Binding an arginine-rich helical surface with an antibody Fv

This site on the insertion element protein from Ferroglobus mixes two kinds of chemistry. Its helices carry positively charged arginines beside nonpolar valines, and a short loop exposes backbone groups. A binder has to cover the nonpolar surface while finding partners for the polar groups it takes out of water.

Target sequence: MMCPHCKSIKTVKMGCYHTKSGERRQRYKCKNCGRTFVLNPIKPRNYPEEFKEMVVKAVVREGVGVRQASRIFKLSPNTVTAWVREFSKKRPEK

Starting Fv: VH: QVQLQESGPGLVKPSETLSLTCTVSGGSMIGYNYSWIRQPPGKGLEWIGYINYIGYTKYNPSLRSRVTISVDTSKNQFSLKLSSVTAADTAVYYCARRYILDDLPDEERFIWGQGTMVTVSS VL: DIQMTQSPSSLSASVGDRVTITCQASQDIDDNLNWYQQKPGKAPKLLIYDADSLFTGVPSRFSGSGSGTDFTFTISSLQPEDIATYYCQQDFNGRTTFGLGTKVDIK

Computed backbone of the complex, before any changes:
Amino acid sequence: MMCPHCKSIKTVKMGCYHTKSGERRQRYKCKNCGRTFVLNPIKPRNYPEEFKEMVVKAVVREGVGVRQASRIFKLSPNTVTAWVREFSKKRPEK
Amino acid sequence: QVQLQESGPGLVKPSETLSLTCTVSGGSMIGYNYSWIRQPPGKGLEWIGYINYIGYTKYNPSLRSRVTISVDTSKNQFSLKLSSVTAADTAVYYCARRYILDDLPDEERFIWGQGTMVTVSS
Amino acid sequence: DIQMTQSPSSLSASVGDRVTITCQASQDIDDNLNWYQQKPGKAPKLLIYDADSLFTGVPSRFSGSGSGTDFTFTISSLQPEDIATYYCQQDFNGRTTFGLGTKVDIK
Repeated sequence: MMCPHCKSIKTVKMGCYHTKSGERRQRYKCKNCGRTFVLNPIKPRNYPEEFKEMVVKAVVREGVGVRQASRIFKLSPNTVTAWVREFSKKRPEK
Repeated sequence: QVQLQESGPGLVKPSETLSLTCTVSGGSMIGYNYSWIRQPPGKGLEWIGYINYIGYTKYNPSLRSRVTISVDTSKNQFSLKLSSVTAADTAVYYCARRYILDDLPDEERFIWGQGTMVTVSS
Repeated sequence: DIQMTQSPSSLSASVGDRVTITCQASQDIDDNLNWYQQKPGKAPKLLIYDADSLFTGVPSRFSGSGSGTDFTFTISSLQPEDIATYYCQQDFNGRTTFGLGTKVDIK
């Protein structure tokens, strides 16, 4: 593993961290320059939050059914259901 | 067991506002759409509109200028106001709720109230 | 708005007969079509939802079929307790339209 700062191959793994989307990313430390880095950050496997918000808005605000949303957005019905349930949990009962 | 019950005046004078409340007992209001439907004597069913659990509404376009539907989740209630009534607004008024997803048993997803007769007469 | 054309407006049949009622939507509504039974003085009762799904507790002689614009409701063997008015109802995109109803009587 080559350090992007000093080009040394003297690098070691130094644990992981979690992004805001919950993805694990492997951290490295360069033994030559002492800097830490993440090589080619792993892209989130999940959809962008703006897209999830669009799907949830269609179901909750516009009255689009789960099966219809699944077809429009090319998602499984289970994914649509999970995202809407996730939204509903963030709104405490009043 | 979840139940819906309509309440309000059975007699309303022409030009006044019809006001009804639907009380939801035995369950949470979260995750549902709440509708008002009416049926004039001897005629078919007419959808008035709905409100969802977060306050968004949709109304029948033919009634939209006179209709307000509201929800109070703290009281487990939603309500209908229909302004400027005439004899044509005489009907049985039903409230109903529908779950927005498909992951509950169907008897929990689709529930109607008993209906209440409202007469518009001078 | 989506219009629902329901036919016939009324029918009479004998006990044991097969009864068929149809609804046409003015546009494609996928399978977002429900069937209700209503007896005088009572709230409508849901029989079939999503075109062909039997509501819990509804007898198996009731069935529905169709998608898109053309829908059919069937009572395979009419019983005396099935005297009622039947309504189709679309709920595509949260908006609702009812058919005008079909009055079913026993002759």

Nothing here is measured in a lab: the structures are predicted, and each effect is judged from the computed interface. Numbering runs sequentially along each chain. Binder residues are marked VH or VL, and unmarked residues belong to the target.

In the starting design, the first lead, VH Leu101 sits among Val66, Thr81, Val84 and Arg85. Aspartates from both chains pair with Arg67, Arg71 and Arg85. CDR-H2 covers Val60 to Glu62, and CDR-L3 meets Gly63 and Gln68.

Candidate 1 changes VH isoleucine 30 to serine, and predicted binding holds steady. Both side chains rest against Glu93 from CDR-H1, and VH Thr73 picks up a contact with Lys94. The isoleucine's bulk appears dispensable near the target's tail. The mutation is not kept.

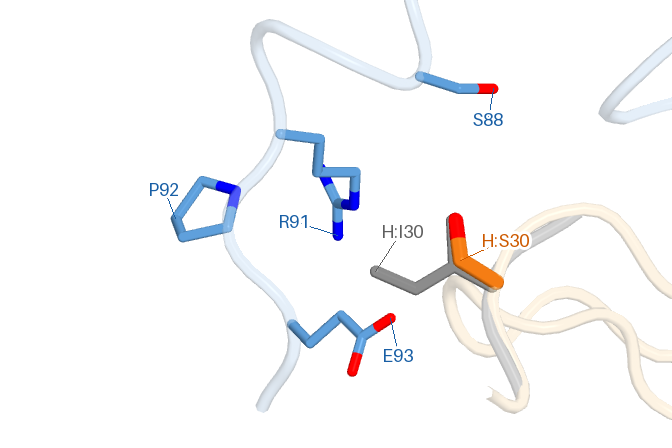
VH isoleucine 30 (gray) to serine (orange), with target residues Ser88, Arg91, Pro92 and Glu93 in blue. Each close-up shows one of several predicted models, with close polar atoms joined by dashes; a bond that most other predictions lack is treated as absent in the text.

Candidate 2 changes VH leucine 101 to aspartate, and predicted affinity falls sharply. The leucine reaches from CDR-H3 into the patch around Val66 and Val84, whereas the mutant cannot be placed reliably. Burying a carboxylate against valines is probably too costly, even with Arg85 nearby. Leucine stays.

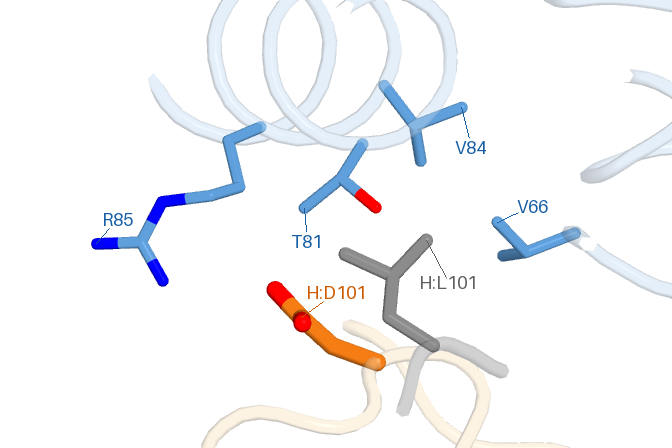
VH leucine 101 to aspartate, overlaid on the earlier pose beside Val66, Thr81, Val84 and Arg85.

Candidate 3, VH isoleucine 54 to arginine, leaves computed binding about level. In CDR-H2, the isoleucine touches Val60, Phe87 and Arg91. Arginine instead lies against Phe87 and Pro92 and hydrogen-bonds to the backbone of Phe87 and Lys90, while VH Ser28 and VH Ile30 lose Glu93. Gains and losses may cancel, and the current lead stands.

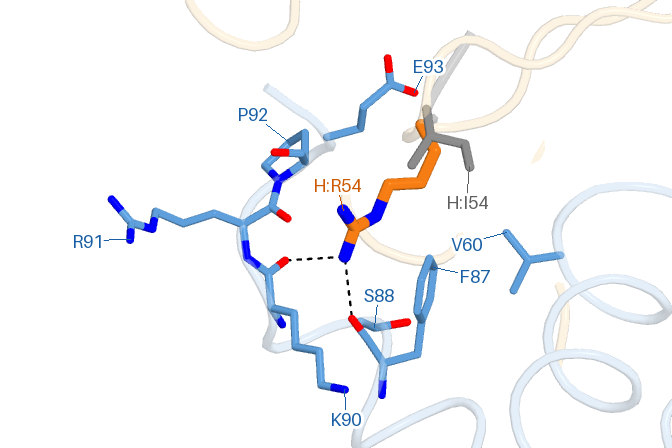
VH isoleucine 54 to arginine, near Val60, Phe87, Lys90, Arg91 and Pro92.

Candidate 4 takes VL aspartate 50 to arginine, with little change in predicted affinity. This CDR-L2 residue still touches Arg67, but a salt bridge gives way to neighbouring positive charges. The current lead also pairs Arg67 with VL Asp31 and VH Asp102, which may cushion the reversal. The aspartate is retained.

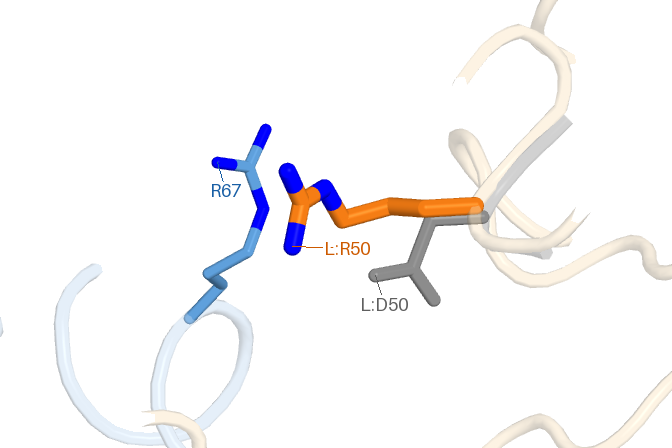
VL aspartate 50 to arginine, beside Arg67.

Candidate 5 combines VH tyrosine 56 to glycine with VL phenylalanine 92 to serine, and computed binding goes down. The original rings lie against Arg61 and Gln68, respectively, and without them no dependable binding geometry emerges. Lost aromatic packing is a plausible cause, though the two effects cannot be separated. Both mutations are dropped.

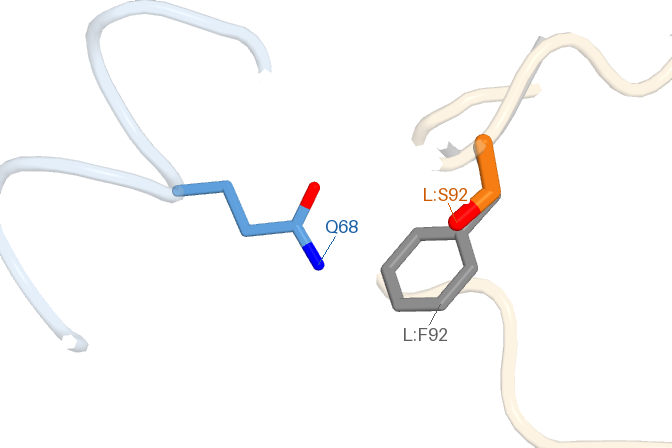
VL phenylalanine 92 to serine, beside Gln68.

Candidate 6, VH leucine 101 to glycine, is predicted to impair binding severely. The side chain that covers Val66, Thr81, Val84 and Arg85 is gone, and placement is again uncertain. Since glycine adds no charge, this result and the aspartate's together suggest that the patch needs nonpolar bulk. Leucine remains.

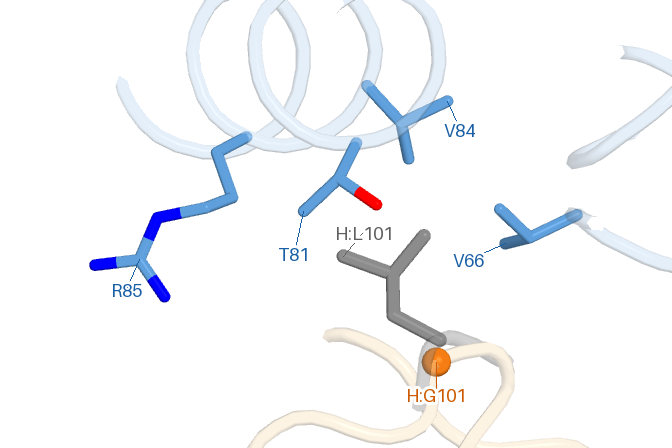
VH leucine 101 to glycine, overlaid on the earlier pose beside Val66, Thr81, Val84 and Arg85.

Candidate 7 changes VL aspartate 91 to glutamate, and predicted affinity rises. This CDR-L3 side chain keeps its charge and grows by one methylene. Neither version touches the target consistently, so the contacts do not explain the gain. The candidate becomes the current lead.

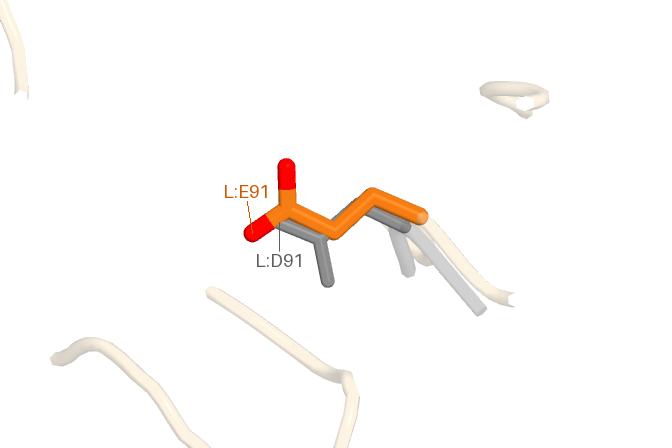
VL aspartate 91 to glutamate, with no target residue close enough to draw.

Candidate 8, VH isoleucine 54 to leucine, is predicted to diminish binding. Leucine keeps the contact with Phe87 but loses Val60 and Arg91. The residues are isomers, so branching probably governs the fit, and unlike arginine, leucine offers no side-chain hydrogen bonds in compensation. It is set aside.

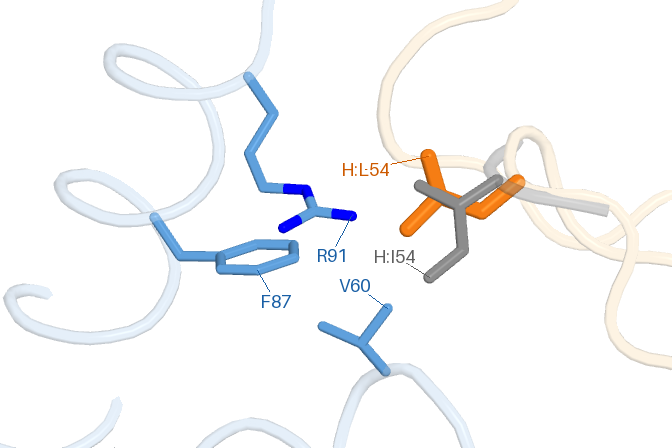
VH isoleucine 54 to leucine, near Val60, Phe87 and Arg91.

Candidate 9, VH glycine 31 to leucine, is predicted to boost binding. Where glycine makes no lasting contact, leucine extends from CDR-H1 onto Arg85 and Ser88. VH Tyr99 gains a hydrogen bond to Arg85, while VH Tyr53 loses its bond to Ser88. Fuller coverage of this helix likely outweighs that loss. The mutation joins VL Glu91 in the current lead.

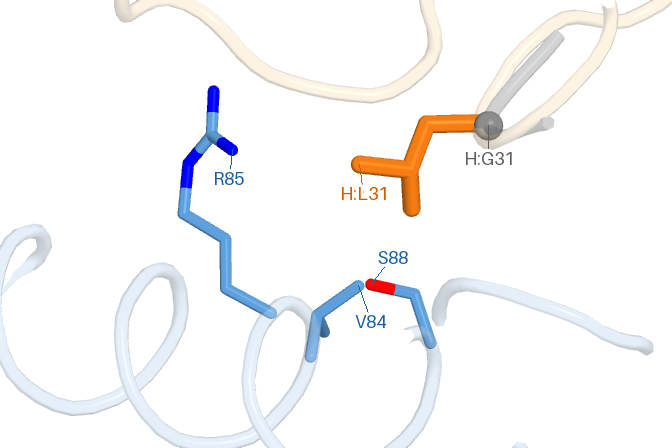
VH glycine 31 to leucine, near Val84, Arg85 and Ser88.

Candidate 10 pairs VH tyrosine 99 to tryptophan with VL asparagine 93 to phenylalanine, and computed binding barely moves. Tryptophan leans on Arg85 without the tyrosine's hydrogen bond, and phenylalanine exchanges a bond to Gln68 for contact with Val64. Gln68 loses VL Phe92 but bonds to VL Asp30. Packing may roughly replace hydrogen bonding here. Neither mutation is carried forward.

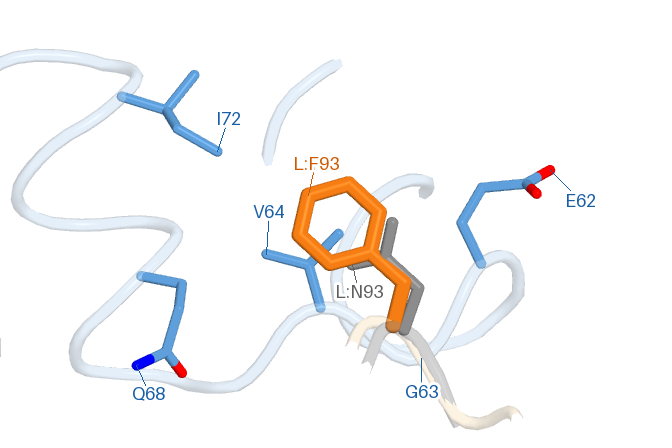
VL asparagine 93 to phenylalanine, near Glu62, Gly63, Val64, Gln68 and Ile72.

Candidate 11 changes VH isoleucine 100 to serine and VL asparagine 93 to threonine, and predicted binding is much weaker. The isoleucine sits against Val60, whereas serine only grazes Val59 and Val66. Threonine loses the bond to Gln68 and merely brushes that region. New contacts, including a VH Tyr50 bond to the Arg61 backbone and a VH Lys58 salt bridge to Glu62, do not compensate. Lost nonpolar packing in CDR-H3 is a plausible contributor, but neither mutation is tested alone. Both are discarded.

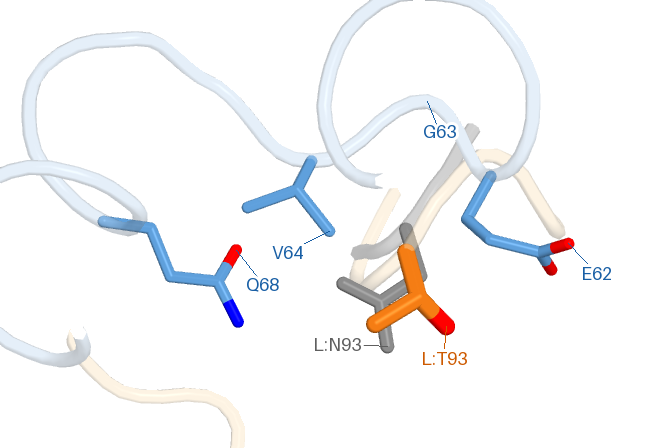
VL asparagine 93 to threonine, near Glu62, Gly63, Val64 and Gln68.

Candidate 12 takes VL phenylalanine 92 to aspartate and VL glycine 94 to leucine, and predicted affinity falls. Aspartate hydrogen-bonds to Gln68 in place of ring packing. Leucine lies against Glu62 and Gly63, without the glycine's backbone bond to Gly63. VH Lys58 also loses Glu62, and VL Asn93 its bond to Gln68. The pair may disturb the polar network around the target's loop. The current lead stands.

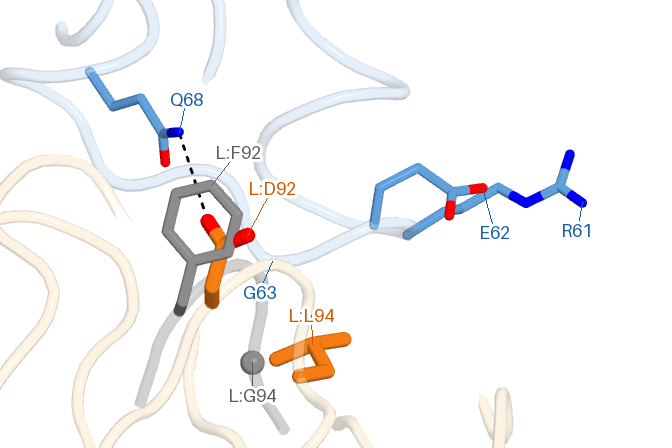
VL glycine 94 to leucine and VL phenylalanine 92 to aspartate, near Arg61, Glu62, Gly63 and Gln68.

Candidate 13, VL asparagine 93 to arginine, leaves predicted binding essentially unchanged. Contact with Val64 replaces the hydrogen bond to Gln68, and VH Ile54 touches Arg91. As with phenylalanine here, a side chain large enough to rest on Val64 seems to offset the missing bond. Asparagine is retained.

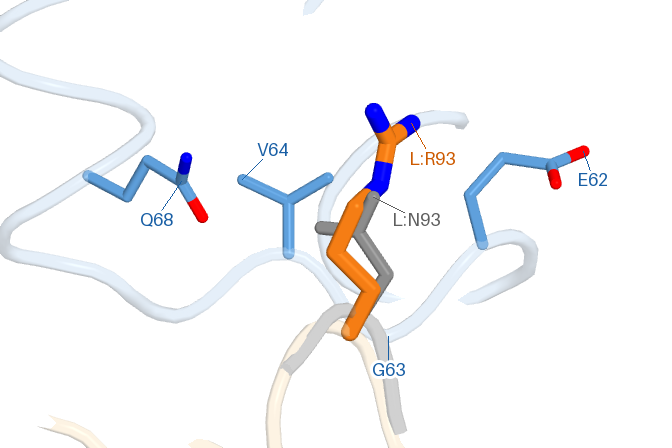
VL asparagine 93 to arginine, near Glu62, Gly63, Val64 and Gln68.

Candidate 14 changes VH aspartate 103 to serine, and computed binding goes down steeply. This CDR-H3 aspartate touches Thr81 and forms a salt bridge with Arg85. Serine offers Arg85 only a hydrogen bond, and the bond from VH Tyr99 disappears. The carboxylate probably both balances the arginine's charge and positions it for its neighbours. Aspartate stays.

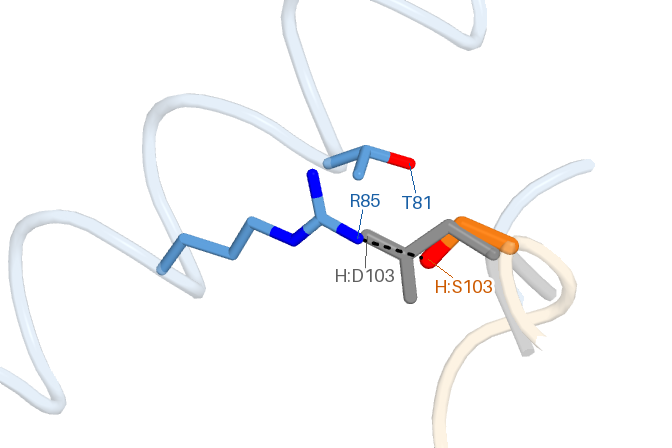
VH aspartate 103 to serine, beside Thr81 and Arg85.

Candidate 15 combines VH asparagine 52 to serine with VH isoleucine 54 to aspartate, and computed binding goes up. Serine gives up the bond to the Val60 backbone and only skims the target. Aspartate trades contact with Val60 for a salt bridge to Arg61. Nearby, VH Tyr50 bonds to the Arg61 backbone, VH Tyr56 bonds to Glu62 and VH Tyr53 meets Ser88, while VL Phe92 loses Gln68 and VL Gly94 its bond to Gly63. Better polar matching across CDR-H2 may explain the gain, which belongs to the pair. Both mutations are kept.

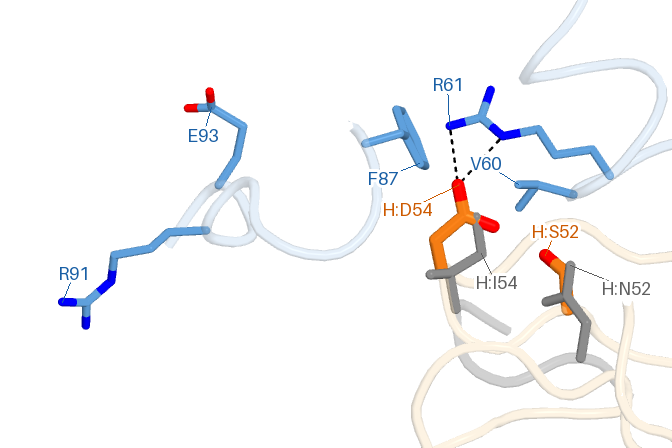
VH isoleucine 54 to aspartate and VH asparagine 52 to serine, near Val60, Arg61 and Phe87.

Candidate 15 is the best design overall, with far stronger predicted binding than the start and a confidently modelled interface. It carries VH Leu31, VH Ser52, VH Asp54 and VL Glu91.

Final Fv: VH: QVQLQESGPGLVKPSETLSLTCTVSGGSMILYNYSWIRQPPGKGLEWIGYISYDGYTKYNPSLRSRVTISVDTSKNQFSLKLSSVTAADTAVYYCARRYILDDLPDEERFIWGQGTMVTVSS VL: DIQMTQSPSSLSASVGDRVTITCQASQDIDDNLNWYQQKPGKAPKLLIYDADSLFTGVPSRFSGSGSGTDFTFTISSLQPEDIATYYCQQEFNGRTTFGLGTKVDIK

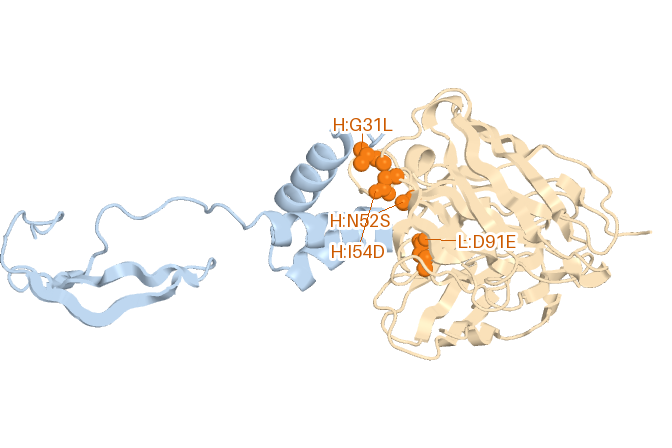
The final complex, with the target pale blue, the binder pale orange and side chains that differ from the start as orange spheres.

The predictions favor a nonpolar centre bordered by acids. The centre is a leucine at VH 101 against Val66 and Val84, probably supported by VH Ile100 on Val60, with a leucine at VH 31 extending coverage over Arg85 and Ser88. Among the acids at the interface, VH Asp103 opposite Arg85 has the clearest support. VH Asp54, together with VH Ser52, is favored opposite Arg61. VL aspartates 30, 31 and 50 meet Arg71 and Arg67, although the last tolerates charge reversal. Glutamate is preferred to aspartate at VL 91 for reasons the contacts do not show.

Along Arg61 to Gly63, the modelled interface uses hydrogen bonds from VH Tyr50, VH Tyr56 and VH Lys58. VH 30 and VL 93 allow some variation. The predictions argue against glycine or aspartate at VH 101, removing the charge at VH 103, and leucine at VH 54. They also disfavor the paired changes that strip the rings from VH 56 and VL 92, put small polar residues at VH 100 and VL 93, or combine an acid at VL 92 with bulk at VL 94.